# Antibody mutations against ribosomal protein S17e

The target is 30S ribosomal protein S17e from unclassified Candidatus Micrarchaeota.

Target sequence: MGRQKGKHLHTAAKKLYAEFPGKFGDNFEDSKKKLNELEAVTYSKVERNKLAGAVARLVKSAKQKGE

Starting antibody Fv, numbered sequentially along each chain: VH: EVQLVESGGGLVQPGGSLRLSCAASGFSISDDPIHWVRQAPGKGLEWVAATDPDDDYITYADSVKGRFTISADTSKNTAYLQMNSLRAEDTAVYYCARDDYSDDDYREYWGQGTLVTVSS VL: DIQMTQSPSSLSASVGDRVTITCRASQSIFYWLAWYQQKPGKAPKLLIYSFDRLASGVPSRFSGSRSGTDFTLTISSLQPEDFATYYCQQQFGRPTFGQGTKVEIK

Folding the sequences together gives this model.
Amino acid sequence: MGRQKGKHLHTAAKKLYAEFPGKFGDNFEDSKKKLNELEAVTYSKVERNKLAGAVARLVKSAKQKGE
Amino acid sequence: EVQLVESGGGLVQPGGSLRLSCAASGFSISDDPIHWVRQAPGKGLEWVAATDPDDDYITYADSVKGRFTISADTSKNTAYLQMNSLRAEDTAVYYCARDDYSDDDYREYWGQGTLVTVSS
Amino acid sequence: DIQMTQSPSSLSASVGDRVTITCRASQSIFYWLAWYQQKPGKAPKLLIYSFDRLASGVPSRFSGSRSGTDFTLTISSLQPEDFATYYCQQQFGRPTFGQGTKVEIK
């Protein structure tokens, strides 16, 4: 029985990225800082870290595709 | 065995101060965040504050911001909630709880609670 | 802060009944919704996290679901030990709880 929560996390990361343009960095630490500043997912360190990684990957991908 | 034990509750007058302790055993408080949650008698749950000592991140509910201070002493494996300028509406049982566990096997640990009564 | 509107405030049910409790968030909280059980004089106990994941040691008769910002806790066959108050909590923003639902034996 596999877990499919990666889809839900990716969807959340995409919506946050779109909602806060220019707020997130392209690396884990910068995006983690921004999530903390937004007080997002502060209840769970594990979930906050997963989201930070997902958002950072979106920022990095966007930079590579189009300036 | 993971345990959290709150202490420091009692009767205090409005405007007074009280410090609550949350002593942890079975894990290091530097590994997982500690949360404070309160419950007024006969009422629902209210989140109060959280800290992540590893990241030096501290957040408060608006109802206590500026009056309460959360801190931790990793050498004593204990979290603290300093409560100043206490009001009658701060009367509650105060629980400490630790943040979540691993990726696939999630559980939470809560203390038994300590009662704070703010009354003239 | 994100408001969680929980309903009903109380319900009466018999052992073996299917029970449903709902929470509605005032804005999107994505999947970060937890359900807690609390018995009188005791600390809350986590039942469900990430809206549909069972916490460790929680019986499979408990389940959670989501439709948009509406979240549902279901107990498929109520047991005597399930009489308690249930709370939802959103964990996307600064955590906030619903008002609670007291489940009583009929």

All structures and binding effects here are computed predictions, not laboratory measurements.

## Loops of both chains

Q: What is the likely effect of heavy-chain D31G, D55E and Y101L with light-chain Q89N?

A: Likely no real change, so the starting design remains the reference, the best design so far. Heavy-chain E55 keeps aspartate's salt bridges to target K32 and R48. G31 adds a backbone hydrogen bond to target K45, and L101 sits closer against target V46, while light-chain N89 loses a faint contact with target Y43.

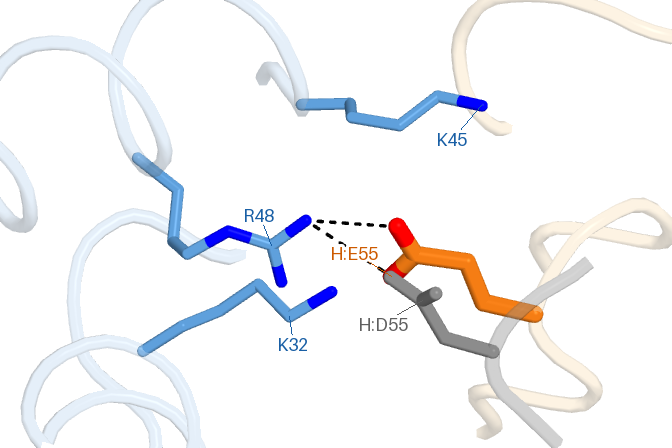
Heavy-chain D55E near target K32, K45 and R48, with the old side chain gray, the new one orange and the target blue. These views use one predicted model apiece and draw its polar contacts as dashes; the description keeps to bonds found in a majority of the models.

Q: Do heavy-chain H35Q and D52K with light-chain Y31K and R94K make the binder less effective?

A: Yes, far less in the prediction, which finds no reliable binding mode. In the reference, heavy-chain H35 holds target Y43, D52 pairs with target K45, and light-chain Y31 and R94 engage target E47 and E39, respectively. Lysine at heavy-chain 52 may repel K45, though no mutation is tested alone.

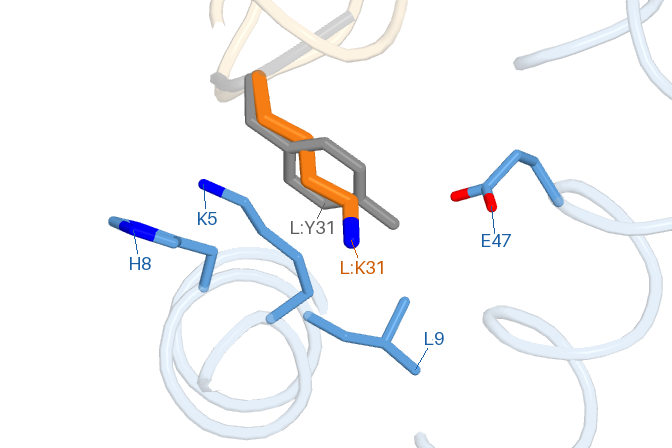
Light-chain Y31K, overlaid on the reference pose, near target K5, H8, L9 and E47.

Q: Would heavy-chain T59N with light-chain F51H, R53Y and Q91T bind less well than the reference?

A: Yes, much less well by prediction, with no dependable placement. Replacing light-chain R53 removes a positive charge near target R3 and K5. Any benefit may be outweighed by disturbing light-chain F51 against target H8, Q91 against target Y43, or heavy-chain T59 against target E39.

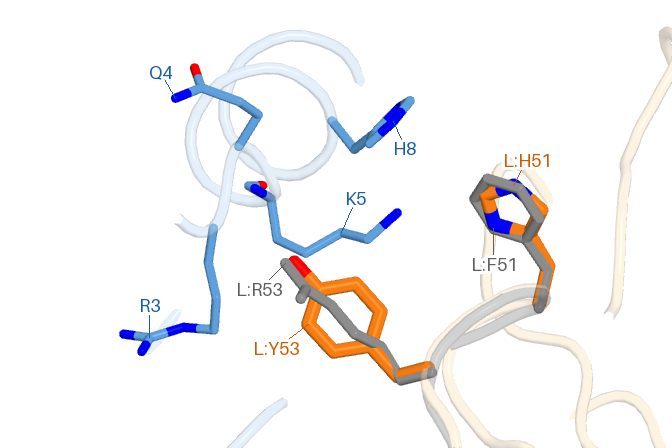
Light-chain R53Y and F51H, overlaid on the reference pose, near target R3, Q4, K5 and H8.

## The light-chain aromatics and nearby loops

Q: Does heavy-chain Y106S with light-chain F30R, Y31D and F92Y lose or gain affinity?

A: It loses predicted affinity heavily, and its position is uncertain. Light-chain F30 normally rests on target A12 and K15, Y31 on target H8, L9 and E47, and F92 on target L16 and V41. Arginine near K15 and aspartate near E47 plausibly replace packing with repulsion.

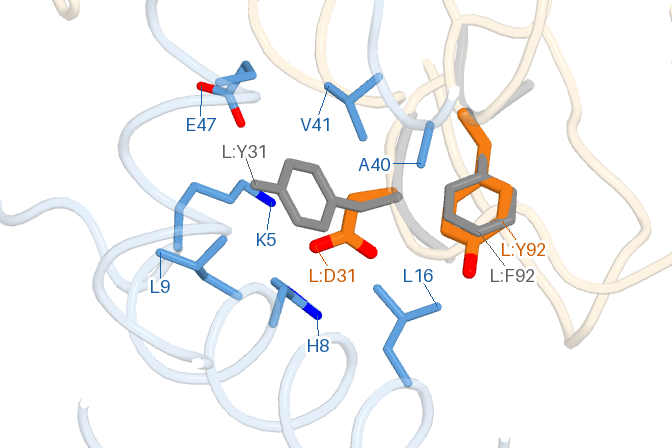
Light-chain F92Y and Y31D, overlaid on the reference pose, near target K5, H8, L9, L16, A40, V41 and E47.

Q: Does heavy-chain Y57N with light-chain Y31W and F92R make a weaker binder?

A: Yes, a far weaker one is predicted, without a convincing pose. The mutant removes heavy-chain Y57's ring from target N36 and T42, and light-chain Y31's hydroxyl from target E47. Arginine also seems ill suited to the nonpolar patch at target L16 and V41.

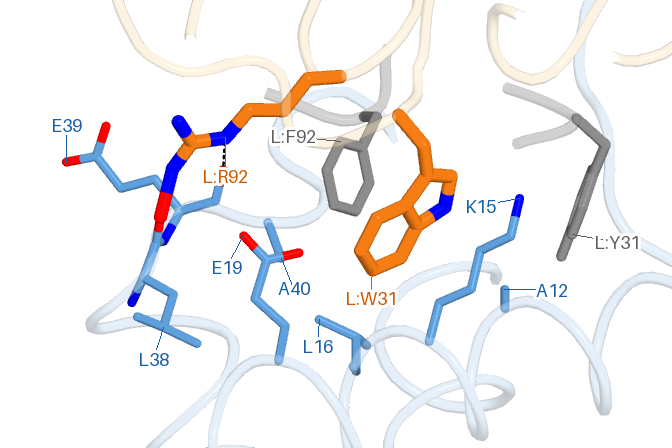
Light-chain F92R and Y31W with target A12, K15, L16, E19, L38, E39 and A40.

Q: What is heavy-chain D100W likely to do?

A: Likely very little. Neither side chain makes lasting contact with the target, so the large ring apparently has nothing to cover.

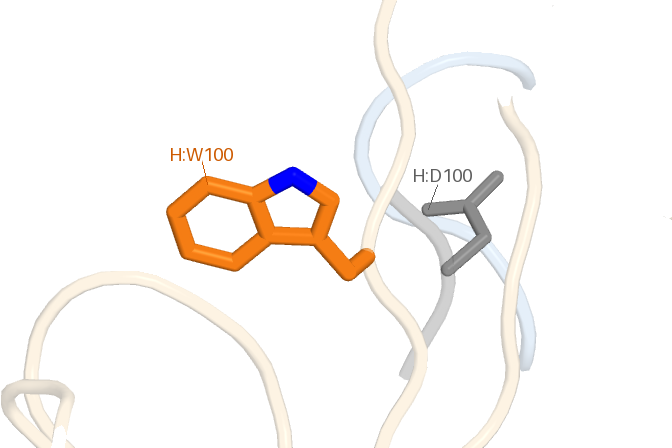
Heavy-chain D100W, with the old binder overlaid on the new pose and no target residue close enough to draw.

Q: Is the binder less effective with heavy-chain P33D and D99Y plus light-chain W32L and F92I?

A: Yes, much less in the model, which cannot place it reliably. Light-chain W32 ordinarily covers target A12, V41 and L51 and hydrogen-bonds to target E47. Leucine is smaller and cannot make that bond, a possible cause, although light-chain F92's ring and heavy-chain P33, which lies against target K45, go too.

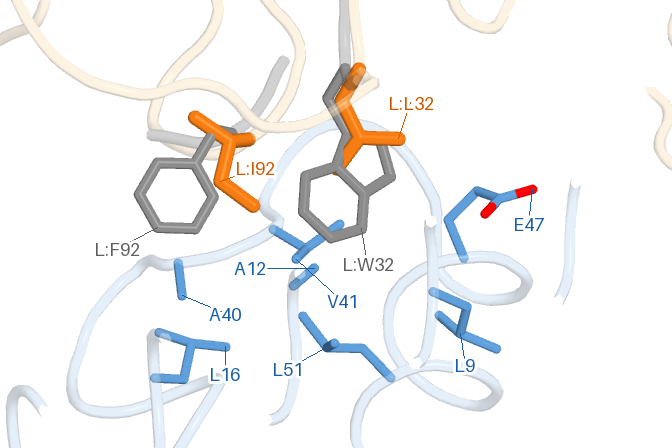
Light-chain F92I and W32L with target L9, A12, L16, A40, V41, E47 and L51.

Q: Would light-chain D52Q bind less well?

A: No, it is expected to bind about as well. Aspartate has no stable contact here, and glutamine only brushes target Q4 and H8, probably too lightly to matter.

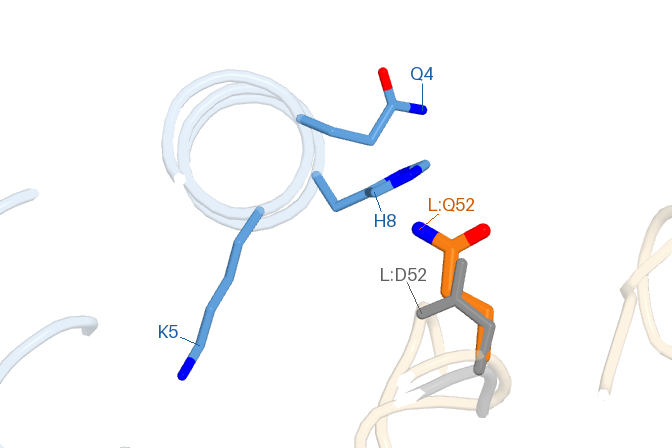
Light-chain D52Q near target Q4, K5 and H8.

Q: Is affinity lost or gained with heavy-chain D104F and light-chain Y31L, F92M and P95G?

A: A large loss is predicted, with no trustworthy pose. Light-chain positions 31 and 92 stay hydrophobic but lose their rings, and the hydroxyl bonded to target E47 disappears. Glycine removes the proline resting on target Y43 and may loosen the loop.

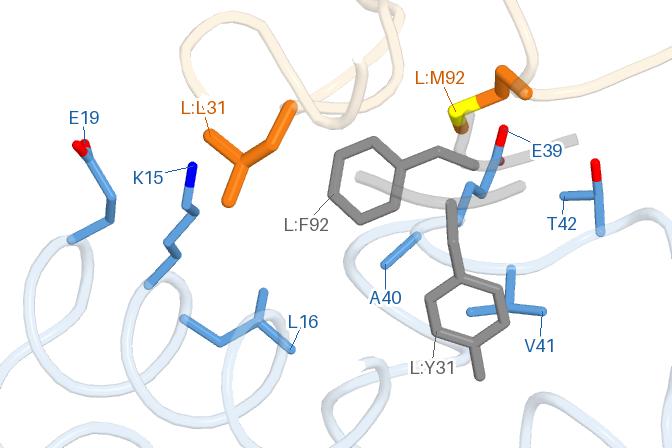
Light-chain F92M and Y31L with target K15, L16, E19, E39, A40, V41 and T42.

## Around target Y43

Q: Does heavy-chain D99R weaken the binder?

A: No, it is predicted to strengthen it, and this mutant becomes the reference. Aspartate only grazes target Y43 and S44, whereas arginine lies against Y43. Its long chain and flat, charged tip probably suit the aromatic ring.

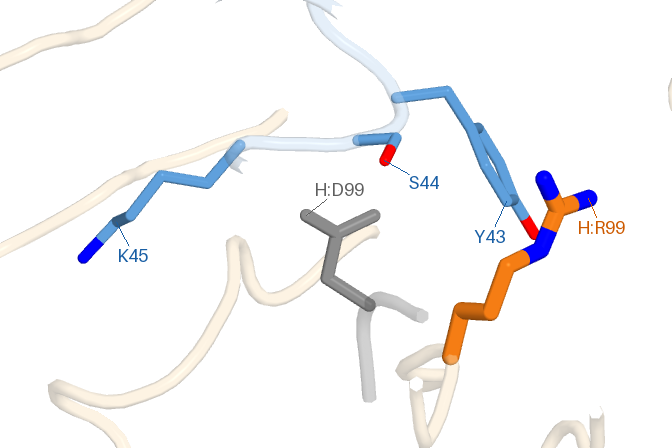
Heavy-chain D99R near target Y43, S44 and K45.

Q: What is the likely effect of heavy-chain H35Y?

A: Likely a large loss in binding. Histidine sits against target Y43, but tyrosine makes no lasting target contact. The binder shifts, and heavy-chain E108 and light-chain Y36 both lose their hydrogen bonds to Y43. This pocket seems to depend on a close fit, which the larger ring upsets.

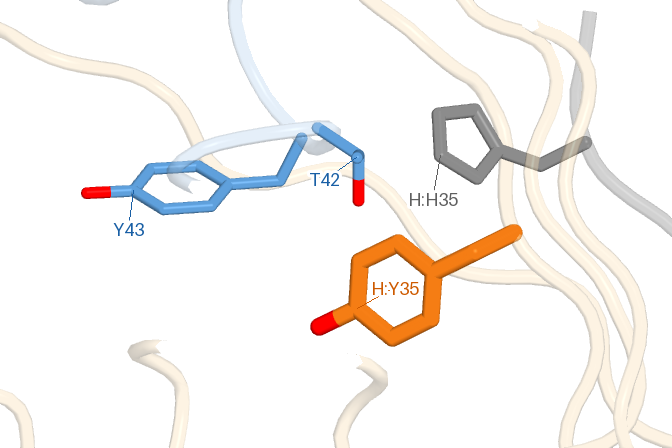
Heavy-chain H35Y near target T42 and Y43.

Q: Do heavy-chain D32Q and D54Q with light-chain W32Q and Q91V reduce effectiveness?

A: Yes, sharply in the prediction, leaving no credible pose. Glutamine cannot keep heavy-chain D54's salt bridge to target K45 or match light-chain W32's broad nonpolar surface. Light-chain Q91's contact with target Y43 is also at stake, so the cause is unresolved.

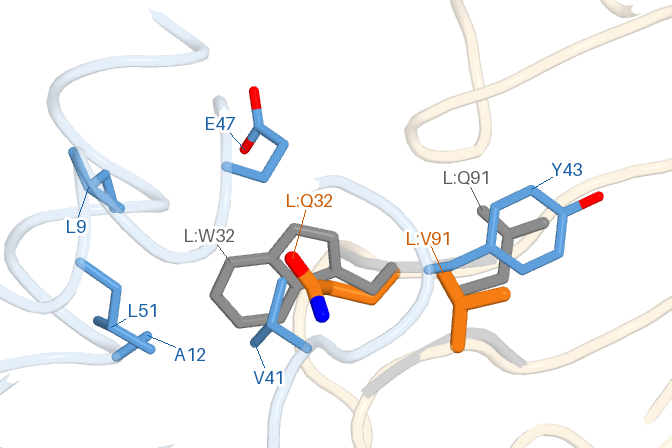
Light-chain W32Q and Q91V, overlaid on the reference pose, near target L9, A12, V41, Y43, E47 and L51.

## The target surface from N36 to R48

Q: Would heavy-chain Y57F and T59I with light-chain F30E bind less well?

A: Yes, less well according to the model. Heavy-chain F57 still covers target N36 and T42, but I59 trades threonine's hydrogen bond to target E39 for packing. Light-chain E30 gains a salt bridge to target K15, which may not make up for the lost ring and hydrogen bond.

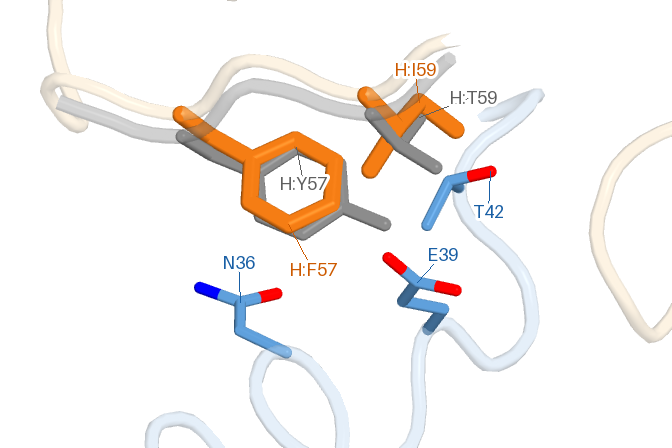
Heavy-chain Y57F and T59I near target N36, E39 and T42.

Q: Does heavy-chain Y57L, Y101D and E108D with light-chain F51I lose or gain affinity?

A: It gains predicted affinity, and all four mutations enter the reference. Where tyrosine merely leans on target V46, heavy-chain D101 also hydrogen-bonds to target S44 and the backbone of K45 and V46. Heavy-chain L57 preserves the packing on target N36 and T42. The new bonds plausibly outweigh the shorter D108 losing its bond to target Y43 and light-chain I51 leaving target H8.

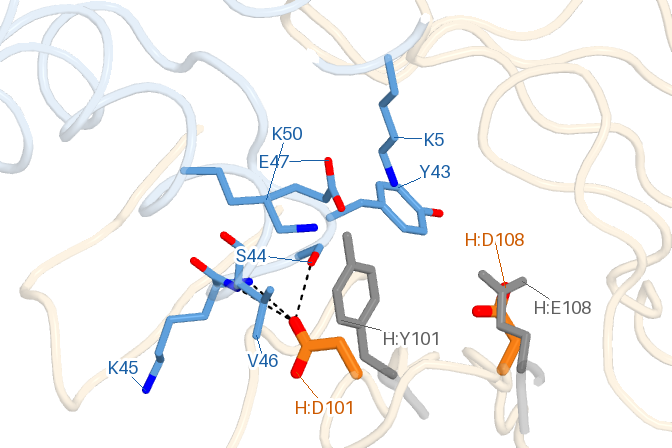
Heavy-chain Y101D and E108D with target K5, Y43, S44, K45, V46, E47 and K50.

Q: Do heavy-chain D52W, D54E and D55E make a weaker binder?

A: No, a stronger one is predicted, and all three carry forward. Heavy-chain W52 gives up a salt bridge to target K45 but packs against both K45 and R48, probably along their long carbon chains. Heavy-chain E54 keeps its bridge to K45, while E55 pairs with target K32 as well as R48. Light-chain Y36 also regains a bond to target Y43 lost in the previous step. No single mutation can be credited.

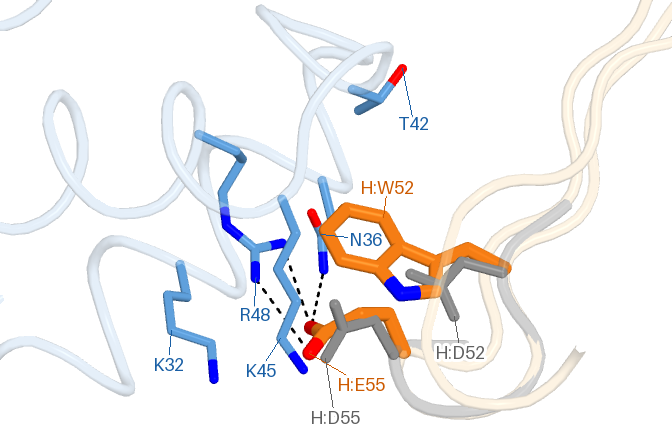
Heavy-chain D55E and D52W near target K32, N36, T42, K45 and R48.

Q: What would heavy-chain W52R and E55P with light-chain R94K likely do?

A: Likely cause a large loss in binding. Heavy-chain R52 contacts target N36 and T42 instead of K45 and R48, and P55 forfeits both salt bridges. Light-chain K94 still pairs with target E39, so the likelier problem is the heavy-chain loop turning less acidic beside a positive patch.

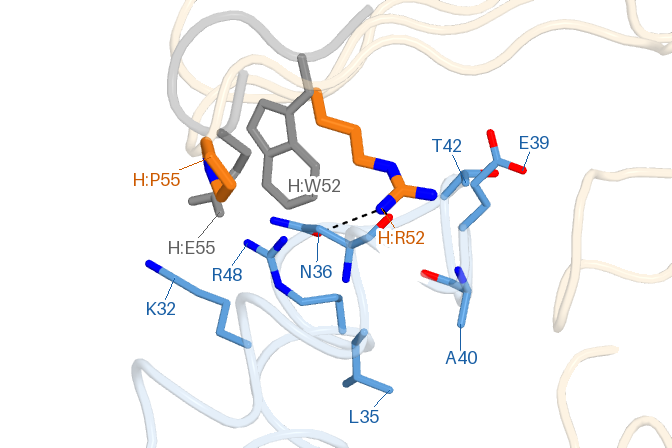
Heavy-chain W52R and E55P with target K32, L35, N36, E39, A40, T42 and R48.

Q: Do heavy-chain W52D and L57F with light-chain W32A leave the binder less effective?

A: Yes, far less by prediction, with no settled binding mode. Heavy-chain D52 and F57 each appear in earlier designs that hold a pose, which casts suspicion on light-chain A32. Its methyl group cannot replace tryptophan across target L9, A12, V41, E47 and L51.

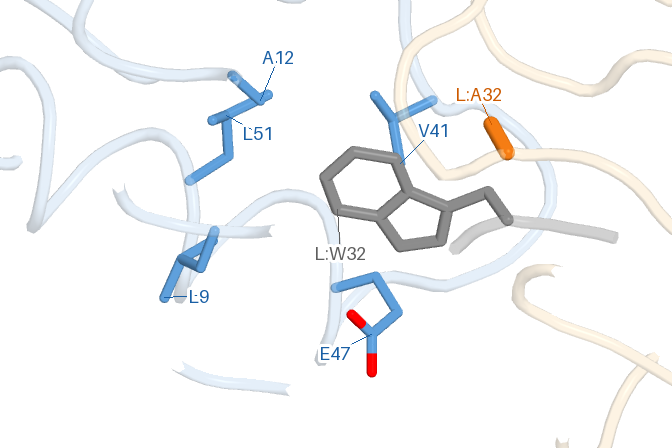
Light-chain W32A with target L9, A12, V41, E47 and L51.

Q: Would heavy-chain D31I bind less well?

A: No, about as well in the model, and the reference stands. Both side chains only skim target K45, so charge here seems to matter little.

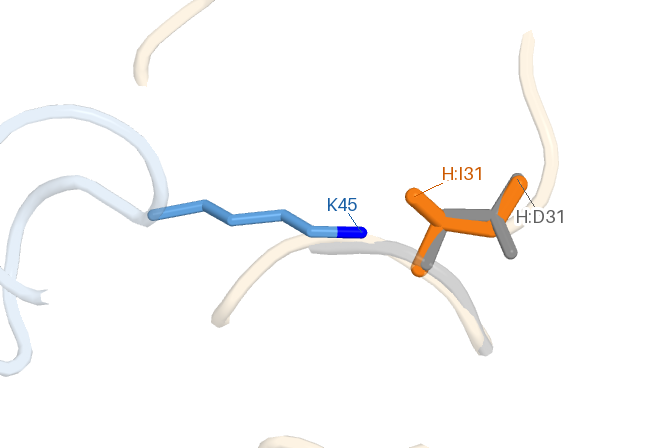
Heavy-chain D31I near target K45.

## What the target wants

The best design carries heavy-chain D52W, D54E, D55E, Y57L, D99R, Y101D and E108D with light-chain F51I. It is predicted to bind far better than the start, with a confidently modelled interface.

Its sequence: VH: EVQLVESGGGLVQPGGSLRLSCAASGFSISDDPIHWVRQAPGKGLEWVAATWPEEDLITYADSVKGRFTISADTSKNTAYLQMNSLRAEDTAVYYCARRDDSDDDYRDYWGQGTLVTVSS VL: DIQMTQSPSSLSASVGDRVTITCRASQSIFYWLAWYQQKPGKAPKLLIYSIDRLASGVPSRFSGSRSGTDFTLTISSLQPEDFATYYCQQQFGRPTFGQGTKVEIK

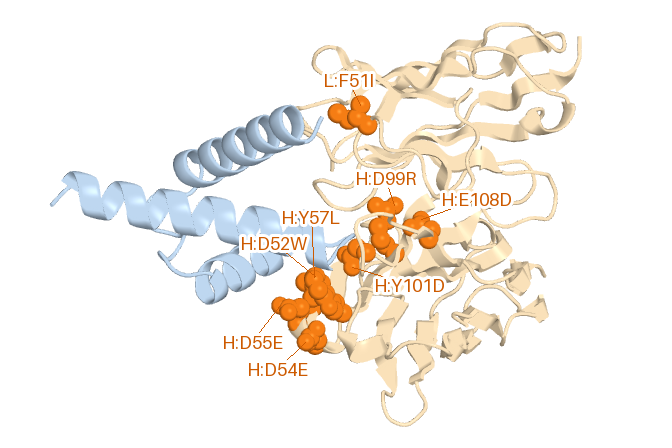
The whole final complex, with the target pale blue, the binder pale orange and side chains that differ from the start as orange spheres.

The predictions favor a snug pocket for target Y43, formed by heavy-chain H35 and R99 with light-chain Y36, Q91 and P95. For the positive patch of target K32, K45 and R48, they favor acids at heavy-chain 54 and 55 beside tryptophan at 52. A small hydrogen-bond acceptor at heavy-chain 101 suits the target stretch from S44 to V46.

They also favor keeping light-chain F30, Y31, W32 and F92 over the target's helical surface and V41, with Y31 and W32 bonding to target E47. Every mutant altering these rings fares worse, though each carries other mutations too.

The changes to avoid, on these predictions, are tyrosine at heavy-chain 35 and, less certainly, a positive charge at heavy-chain 52 or loss of the neighboring acids. Hydrophobic side chains at peripheral positions such as heavy-chain 31 and 100 bring no computed benefit.